User: Which surface of its target does this nanobody cover? The target is a Pseudomonas YafQ family toxin from a type II toxin-antitoxin system.

Target sequence: MAKKPPKQAQNESPDPKRAALPRRVDYTAEFGKSWERHNRAGRSDMKAMREVMTMIWMGQPLPPSYRDHELRGEWEGTRECHVGGDFLLIYQATEREVVFVDLGTHSELFR

Starting nanobody: QVQLQESGGGSVQAGGSLKLSCAASGRIFVINFMGWFRQAPGQDREFVATISRGGSTKYADSVKGRFTISRDNAKNTGYLQMNSLKPEDTAVYYCAAGYGRRSTSEDLYDYWGQGTQVTVSS

Backbone model:
Amino acid sequence: MAKKPPKQAQNESPDPKRAALPRRVDYTAEFGKSWERHNRAGRSDMKAMREVMTMIWMGQPLPPSYRDHELRGEWEGTRECHVGGDFLLIYQATEREVVFVDLGTHSELFR
Amino acid sequence: QVQLQESGGGSVQAGGSLKLSCAASGRIFVINFMGWFRQAPGQDREFVATISRGGSTKYADSVKGRFTISRDNAKNTGYLQMNSLKPEDTAVYYCAAGYGRRSTSEDLYDYWGQGTQVTVSS
Repeated sequence: MAKKPPKQAQNESPDPKRAALPRRVDYTAEFGKSWERHNRAGRSDMKAMREVMTMIWMGQPLPPSYRDHELRGEWEGTRECHVGGDFLLIYQATEREVVFVDLGTHSELFR
Repeated sequence: QVQLQESGGGSVQAGGSLKLSCAASGRIFVINFMGWFRQAPGQDREFVATISRGGSTKYADSVKGRFTISRDNAKNTGYLQMNSLKPEDTAVYYCAAGYGRRSTSEDLYDYWGQGTQVTVSS
């Protein structure tokens, strides 16, 4: 006796202008350490970082000024974007999930 | 969100070979590094080897030239080929995985397997 596939509840899109649901968010232990270090030091624009993270988390396209792109080599499978100056965010994302991997200056991340 | 399962452990005579496997499931497309650590009775856990998604490797000095870490990204599986085994290699071997860059520090690995015993008799 075969089991029926589970039924998906169809309460999709009650309003076609409603924003898509946010991605599920997680972050690495390294991200947390880097966040605290930069936040405590006070030299990095953590407000801008939160704004970029919110856009990514909400599934919004990033403006071109962030120069969002895929990384290669040891970072393959991640993306980098430029929050401002030499302040970078490294993350992974699918349609439904985001993992914030690390943040910092180019020299801190790629030494 | 990621589960790791080691296999391939067992007993072997000194000079022999074993190949360990680590199968990853769950959100495996976000894993950037896989690594192997080991712990012998009464000792601290120590780094053995690590490999990035792109294939860059690093090894502990005690295993260089004898052990080879590899991974098959299509199968979401990592491997540790262990040749010329010595009694000193006897330990529980743990697979580990993480999102960040390749690391020898266990603090930077977010997921861990249960461990598999390797015993090398003289």

Expert: It covers the target's strand residues Gln92, Val99 and Val101, the loop around Glu74 and Trp75, and helix residues Glu30 and Leu109. All structures and outcomes here are computed, not measured. Numbering runs sequentially along each chain, without an antibody scheme. Every substitution is in the nanobody, and each variant is compared with the parent, the best design so far.

User: What does Gly54Ser do in CDR2, where the glycine grazes target Glu76?

Expert: Computed binding is about unchanged. Serine brushes target Gly73, Glu74 and Glu76, probably too lightly to matter. The parent stays.

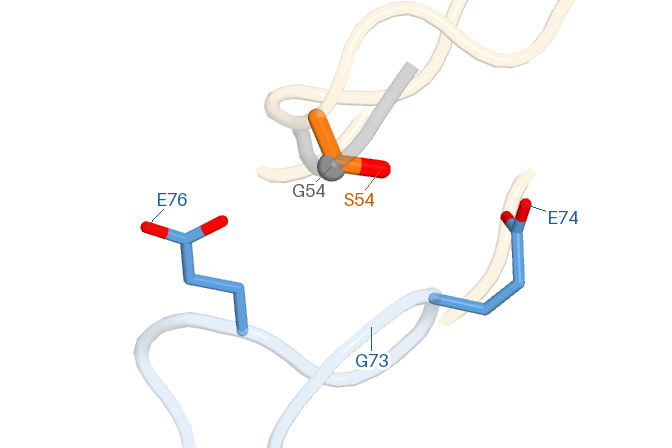
Gly54Ser beside target Gly73, Glu74 and Glu76, with the old residue gray, the new one orange and target residues blue. The close-ups each come from a single predicted structure, whose polar contacts are dashed; the text goes by what most predictions agree on, which may be fewer bonds.

User: And Ile28Ser in CDR1? The isoleucine has no lasting target contact.

Expert: This is predicted to strengthen binding greatly, and it becomes the parent. Serine only grazes target Thr94, but nanobody Val30 now rests against target Glu76, and nanobody Leu108 against target Lys33. The benefit seems indirect: shedding a bulky, unengaged side chain may let the loops settle better.

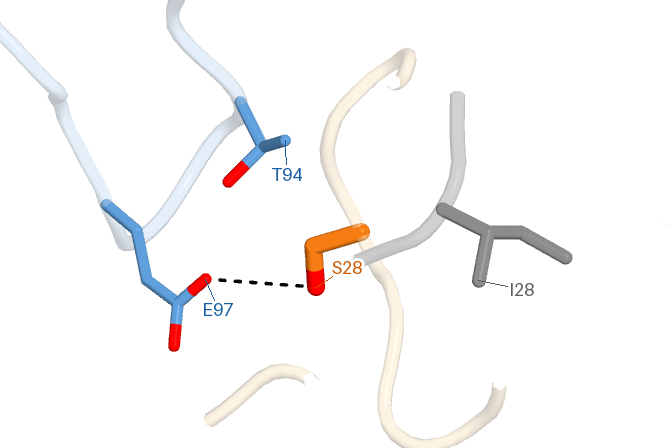
Ile28Ser near target Thr94 and Glu97, with the old binder laid onto the new pose.

User: Phe29 in CDR1 lies against target Gln92, Ala93, Thr94, Glu97, Val98 and Val99. What about Phe29Pro?

Expert: Computed binding goes down sharply, so phenylalanine stays. Proline keeps only target Gln92 and Val99, and nanobody Val30 and Asn32 lose contacts with the target's Glu74 to Gly77 loop. Proline probably covers too little of the patch and distorts CDR1.

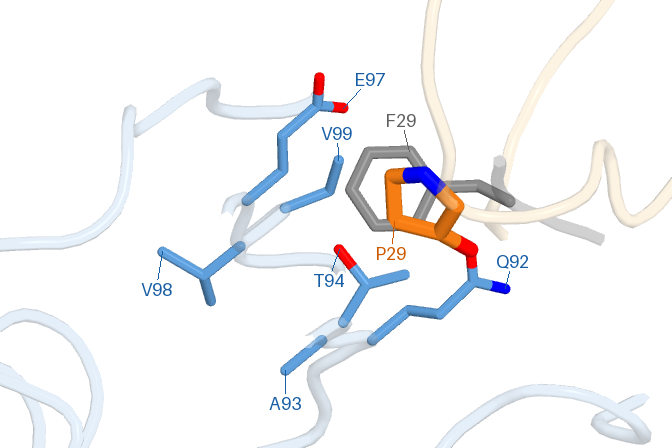
Phe29Pro with target Gln92, Ala93, Thr94 and Glu97 to Val99.

User: How does Asp107Tyr fare? That CDR3 aspartate forms a salt bridge with target Lys33.

Expert: It comes out far behind in the prediction and is dropped. The model cannot place this variant reliably, so its contacts are unknown. Tyrosine cannot form the salt bridge, and its ring may be too bulky here.

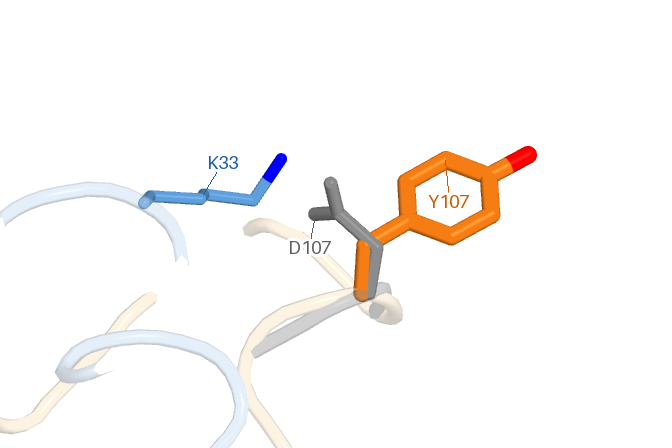
Asp107Tyr near target Lys33, with the variant laid onto the parent's pose.

User: What about Ser28His, Val30Thr and Asp107Trp together? Ser28 grazes target Thr94 and Asp107 pairs with target Lys33. Val30, in CDR1, touches target Glu76 and Gly77, and its backbone hydrogen-bonds to target Gln92.

Expert: This variant is expected to be a much weaker binder and is set aside. The nanobody shifts. Histidine meets target Asp26 and Glu97, threonine keeps just the backbone bond, and tryptophan finds no stable partner. Nanobody Asn32 also loses hydrogen bonds to target Glu74 and Gln92. These losses may add up, but no single substitution can be blamed.

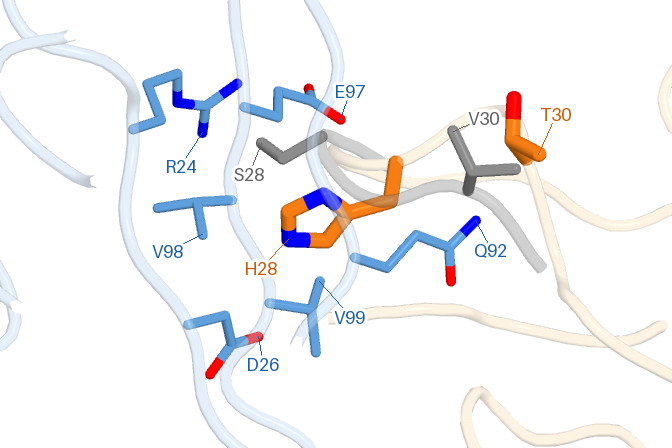
Val30Thr and Ser28His near target Asp26, Gln92 and Glu97, with the old binder laid onto the new pose.

User: What does Gly54Ser do in the present parent, where the glycine skims target Glu74?

Expert: Here it comes out ahead in the prediction and is carried forward. Serine sits against target Glu74. Since the same substitution made little difference before Ile28Ser, its value probably depends on how the loops are seated.

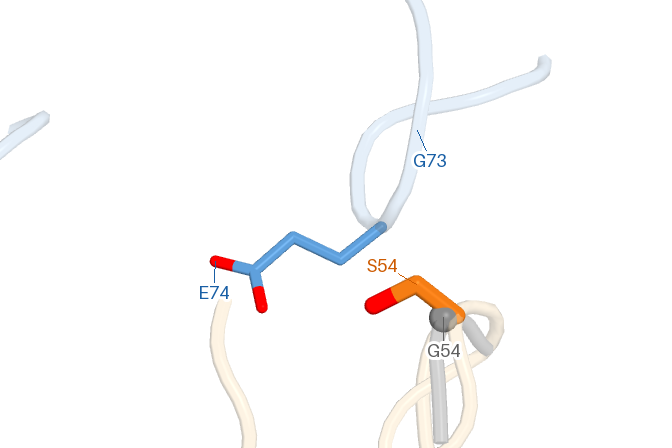
Gly54Ser beside target Gly73 and Glu74.

User: And Tyr111Val in CDR3? The tyrosine hydrogen-bonds to target Asp26.

Expert: It is predicted to weaken binding greatly and is not kept. Valine makes no lasting contact, presumably because it is short and has no hydroxyl. Nanobody Arg53 and Ser54 also stop packing against target Glu74, and new hydrogen bonds there from nanobody Ser52 and Ser54 apparently do not compensate.

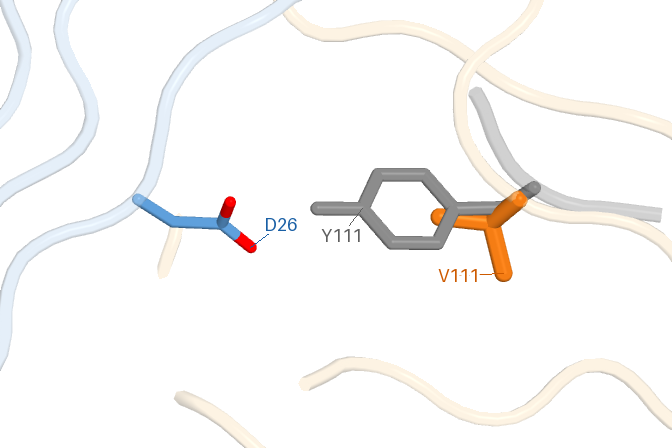
Tyr111Val near target Asp26.

User: What if Arg53His, Tyr99Asn and Arg101Glu are combined? Arg53 in CDR2 touches target Glu74 and forms a salt bridge with target Glu76. In CDR3, Tyr99 covers target Thr28, Val99 and Val101, while Arg101 lies against target Trp75 and Arg111.

Expert: Computed binding falls steeply, and the parent stays. No dependable placement emerges. Losing a salt bridge partner, an aromatic ring over the valines and a positive charge in CDR3 could each contribute.

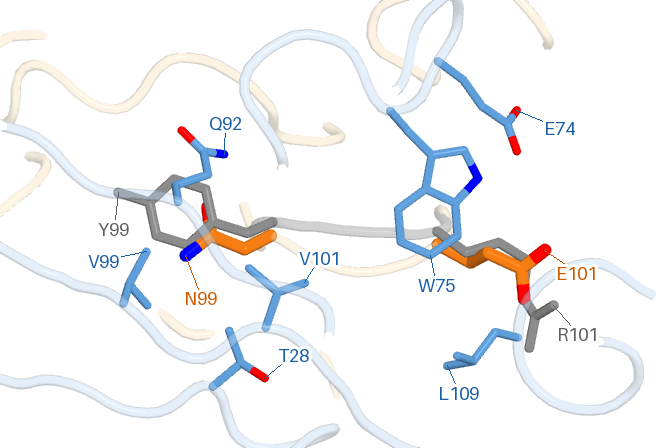
Arg101Glu and Tyr99Asn near target Trp75, Val99 and Val101, with the variant laid onto the parent's pose.

User: And Arg101Glu alone? Besides touching target Trp75, the arginine sits near the like charge of target Arg111.

Expert: That too is expected to be a much weaker binder and is dropped. Glutamate only skims target Trp75, and CDR2 loses packing against target Glu74. Arginine's long chain and flat guanidinium group probably suit the tryptophan, while nearby target Glu74 and Glu108 may repel an acid.

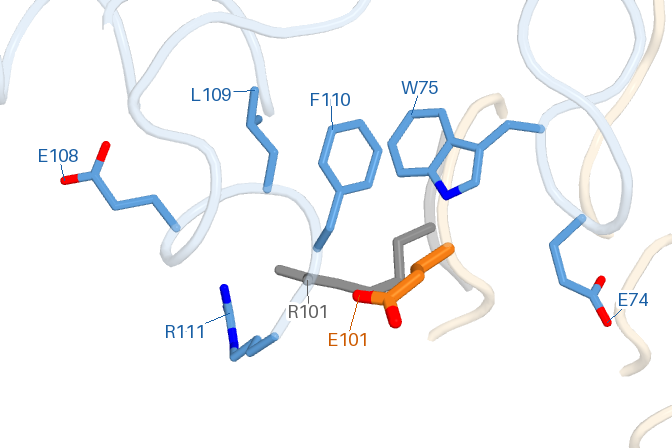
Arg101Glu with target Glu74, Trp75 and Glu108 to Arg111.

User: How about Ser28Asn, Ser54Val and Ser105Gln? Ser54 rests against target Glu74, while Ser28 and CDR3's Ser105 have no persistent contact in this parent.

Expert: Computed binding goes up, and all three enter the parent. Valine lies against target Gly73 as well as Glu74, asparagine grazes target Thr94, and glutamine stays unengaged. Nanobody Arg101 gains a hydrogen bond to the backbone of target Glu108. Valine's broader contact is a plausible cause, though this variant does not isolate it.

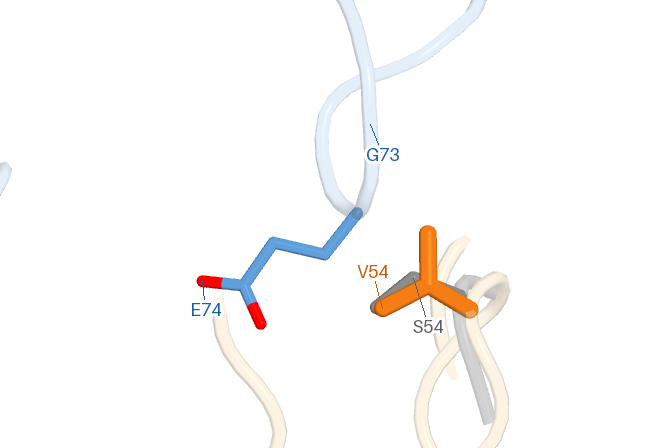
Ser54Val beside target Gly73 and Glu74.

User: Asp110 in CDR3 touches target Thr28 and hydrogen-bonds to the backbone of target Ala29. What does Asp110Asn do?

Expert: The variant comes out far behind in the prediction, so aspartate stays. Asparagine loses the hydrogen bond and only brushes target Tyr27 and Thr28. Target Ala29 lies at the start of a helix, where exposed backbone NH groups likely favor a carboxylate over a neutral amide.

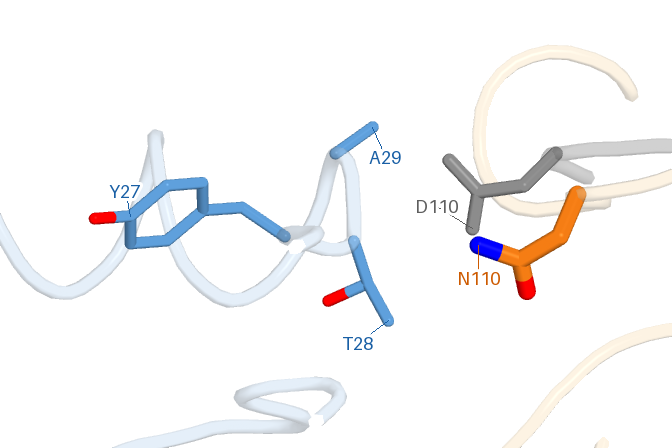
Asp110Asn beside target Tyr27, Thr28 and Ala29.

User: What about Arg101Tyr? The arginine now lies against target Trp75 and hydrogen-bonds to the backbone of target Glu108 and Leu109.

Expert: It is predicted to weaken binding, and arginine is kept. Tyrosine still meets target Trp75 but makes neither backbone bond. A ring seems to replace arginine's packing, which glutamate largely loses, without replacing its hydrogen bonding.

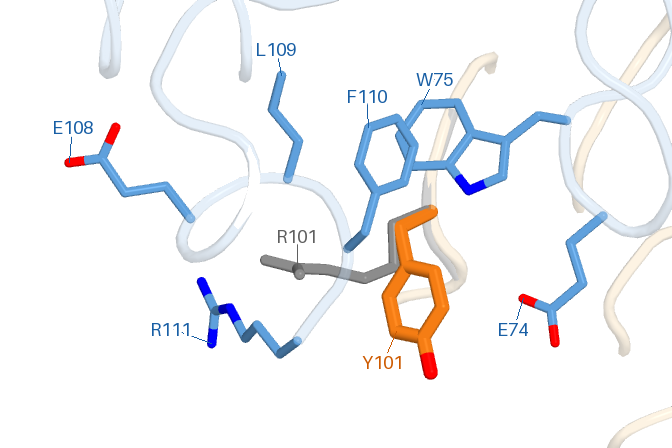
Arg101Tyr with target Glu74, Trp75 and Glu108 to Arg111.

User: And Asp107Asn, at the salt bridge with target Lys33?

Expert: It comes out about level in the prediction, and the parent stays. Asparagine only grazes target Ala29 and Lys33, so the salt bridge appears dispensable. That makes bulk a likelier explanation than lost charge for the tyrosine result.

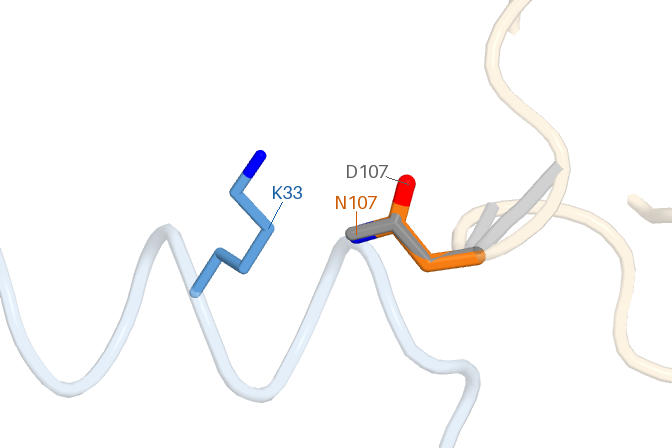
Asp107Asn near target Lys33.

User: What happens with Asn32Asp, Gly100Asn and Asp110Asn? Asn32 in CDR1 hydrogen-bonds to target Gln92 and the backbone of target Glu74 and Glu76. Gly100 in CDR3 skims target Glu74, Trp75 and Val101, and Asp110 bonds to the backbone of target Ala29.

Expert: Computed binding drops heavily, with no trustworthy placement, and none is kept. Asp110Asn already causes a large predicted loss alone, so the other two cannot be judged separately. An aspartate at 32 would lack asparagine's side-chain hydrogen-bond donor, and position 100 may have little room.

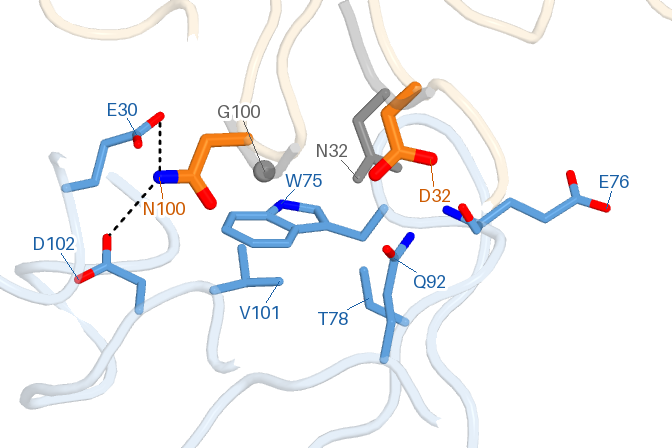
Asn32Asp and Gly100Asn near target Trp75, Glu76, Gln92 and Val101.

User: Val54 sits against target Gly73 and Glu74. How does Val54Leu compare?

Expert: It is expected to bind about equally, so valine stays. Leucine covers the same residues, and CDR2 gains hydrogen bonds to target Glu74. However, nanobody Arg53 loses its salt bridge with target Glu76, and nanobody Arg101 its bond to target Glu108. The changes may cancel.

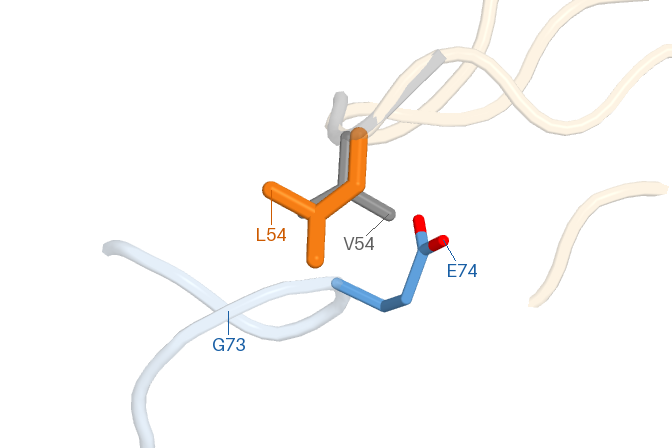
Val54Leu beside target Gly73 and Glu74.

User: And Val54Gly, at that same contact?

Expert: Computed binding goes down, and valine again stays. Glycine only brushes target Glu74 and leaves Gly73. This suggests that a side chain covering this loop helps once the nanobody is seated this way.

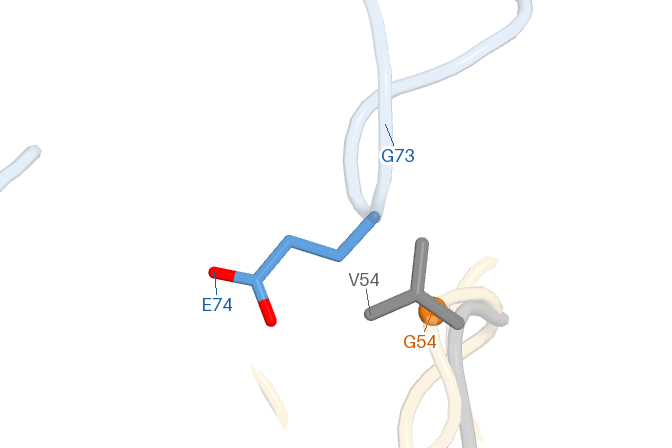
Val54Gly beside target Gly73 and Glu74.

User: What does Phe29Trp do on the target patch spanning Gln92 to Thr94 and Glu97 to Val99, which the phenylalanine covers?

Expert: It is predicted to weaken binding greatly and is dropped. Tryptophan touches only target Thr94 and Glu97. The larger ring probably cannot settle in as phenylalanine does, so shape seems to matter beyond aromatic character.

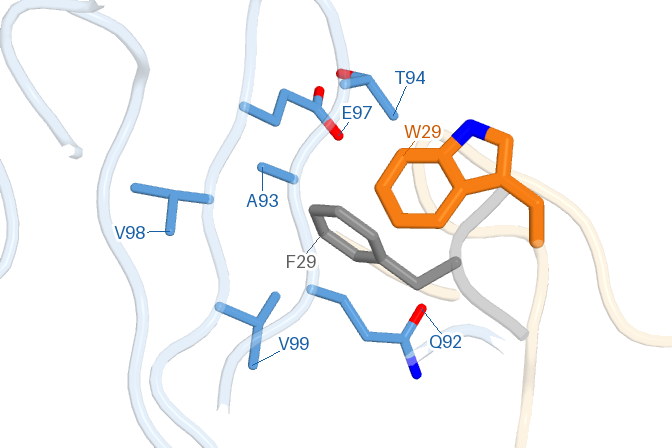
Phe29Trp with target Gln92, Ala93, Thr94 and Glu97 to Val99.

User: How about Phe29Arg, Asn32Leu and Tyr111His? Phe29 covers that patch, Asn32 bonds to target Glu74, Glu76 and Gln92, and Tyr111 now only grazes target Asp26.

Expert: The variant comes out behind in the prediction, and the parent stays. Arginine touches target Val99 and forms salt bridges with target Asp26 and Glu97. Leucine meets target Trp75 but loses asparagine's hydrogen bonds, and histidine has no lasting contact. The salt bridges may partly offset the losses, but the individual effects cannot be separated.

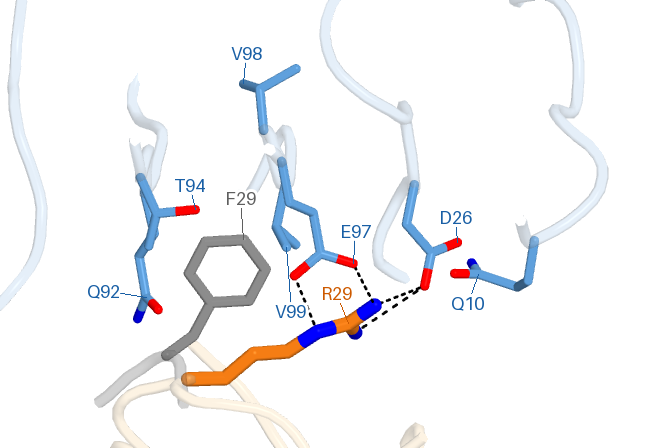
Phe29Arg near target Asp26, Gln92, Glu97 and Val99.

User: Which design is best overall, and what does this target want?

Expert: The best carries Ile28Asn, Gly54Val and Ser105Gln relative to the start. It is expected to be a much stronger binder, and its interface is modelled with confidence.

Final nanobody: QVQLQESGGGSVQAGGSLKLSCAASGRNFVINFMGWFRQAPGQDREFVATISRVGSTKYADSVKGRFTISRDNAKNTGYLQMNSLKPEDTAVYYCAAGYGRRSTQEDLYDYWGQGTQVTVSS

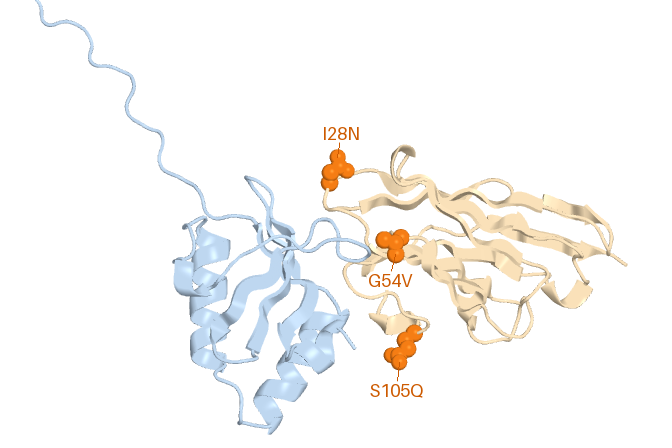
The whole final complex, with the target pale blue, the nanobody pale orange and side chains that differ from the start as orange spheres.

The predictions favor nanobody Phe29 on the patch around target Gln92 and Val99, Arg101 against target Trp75 and the backbone of Glu108 and Leu109, and Asp110 at the helix start by target Ala29. They also favor tyrosine over valine at 111, near target Asp26, a small polar residue at 28, and valine or leucine at 54 against target Gly73 and Glu74. Position 107, by target Lys33, accepts aspartate or asparagine.

Nanobody Val30, Asn32 and Arg53 hold the target loop around Glu76, and nanobody Tyr99 covers target Val99 and Val101, though these are changed only in combinations, so their individual worth is less certain. The predictions argue against isoleucine at 28, proline or tryptophan at 29, glycine at 54, glutamate or tyrosine at 101, a bulky ring at 107 and a neutral amide at 110.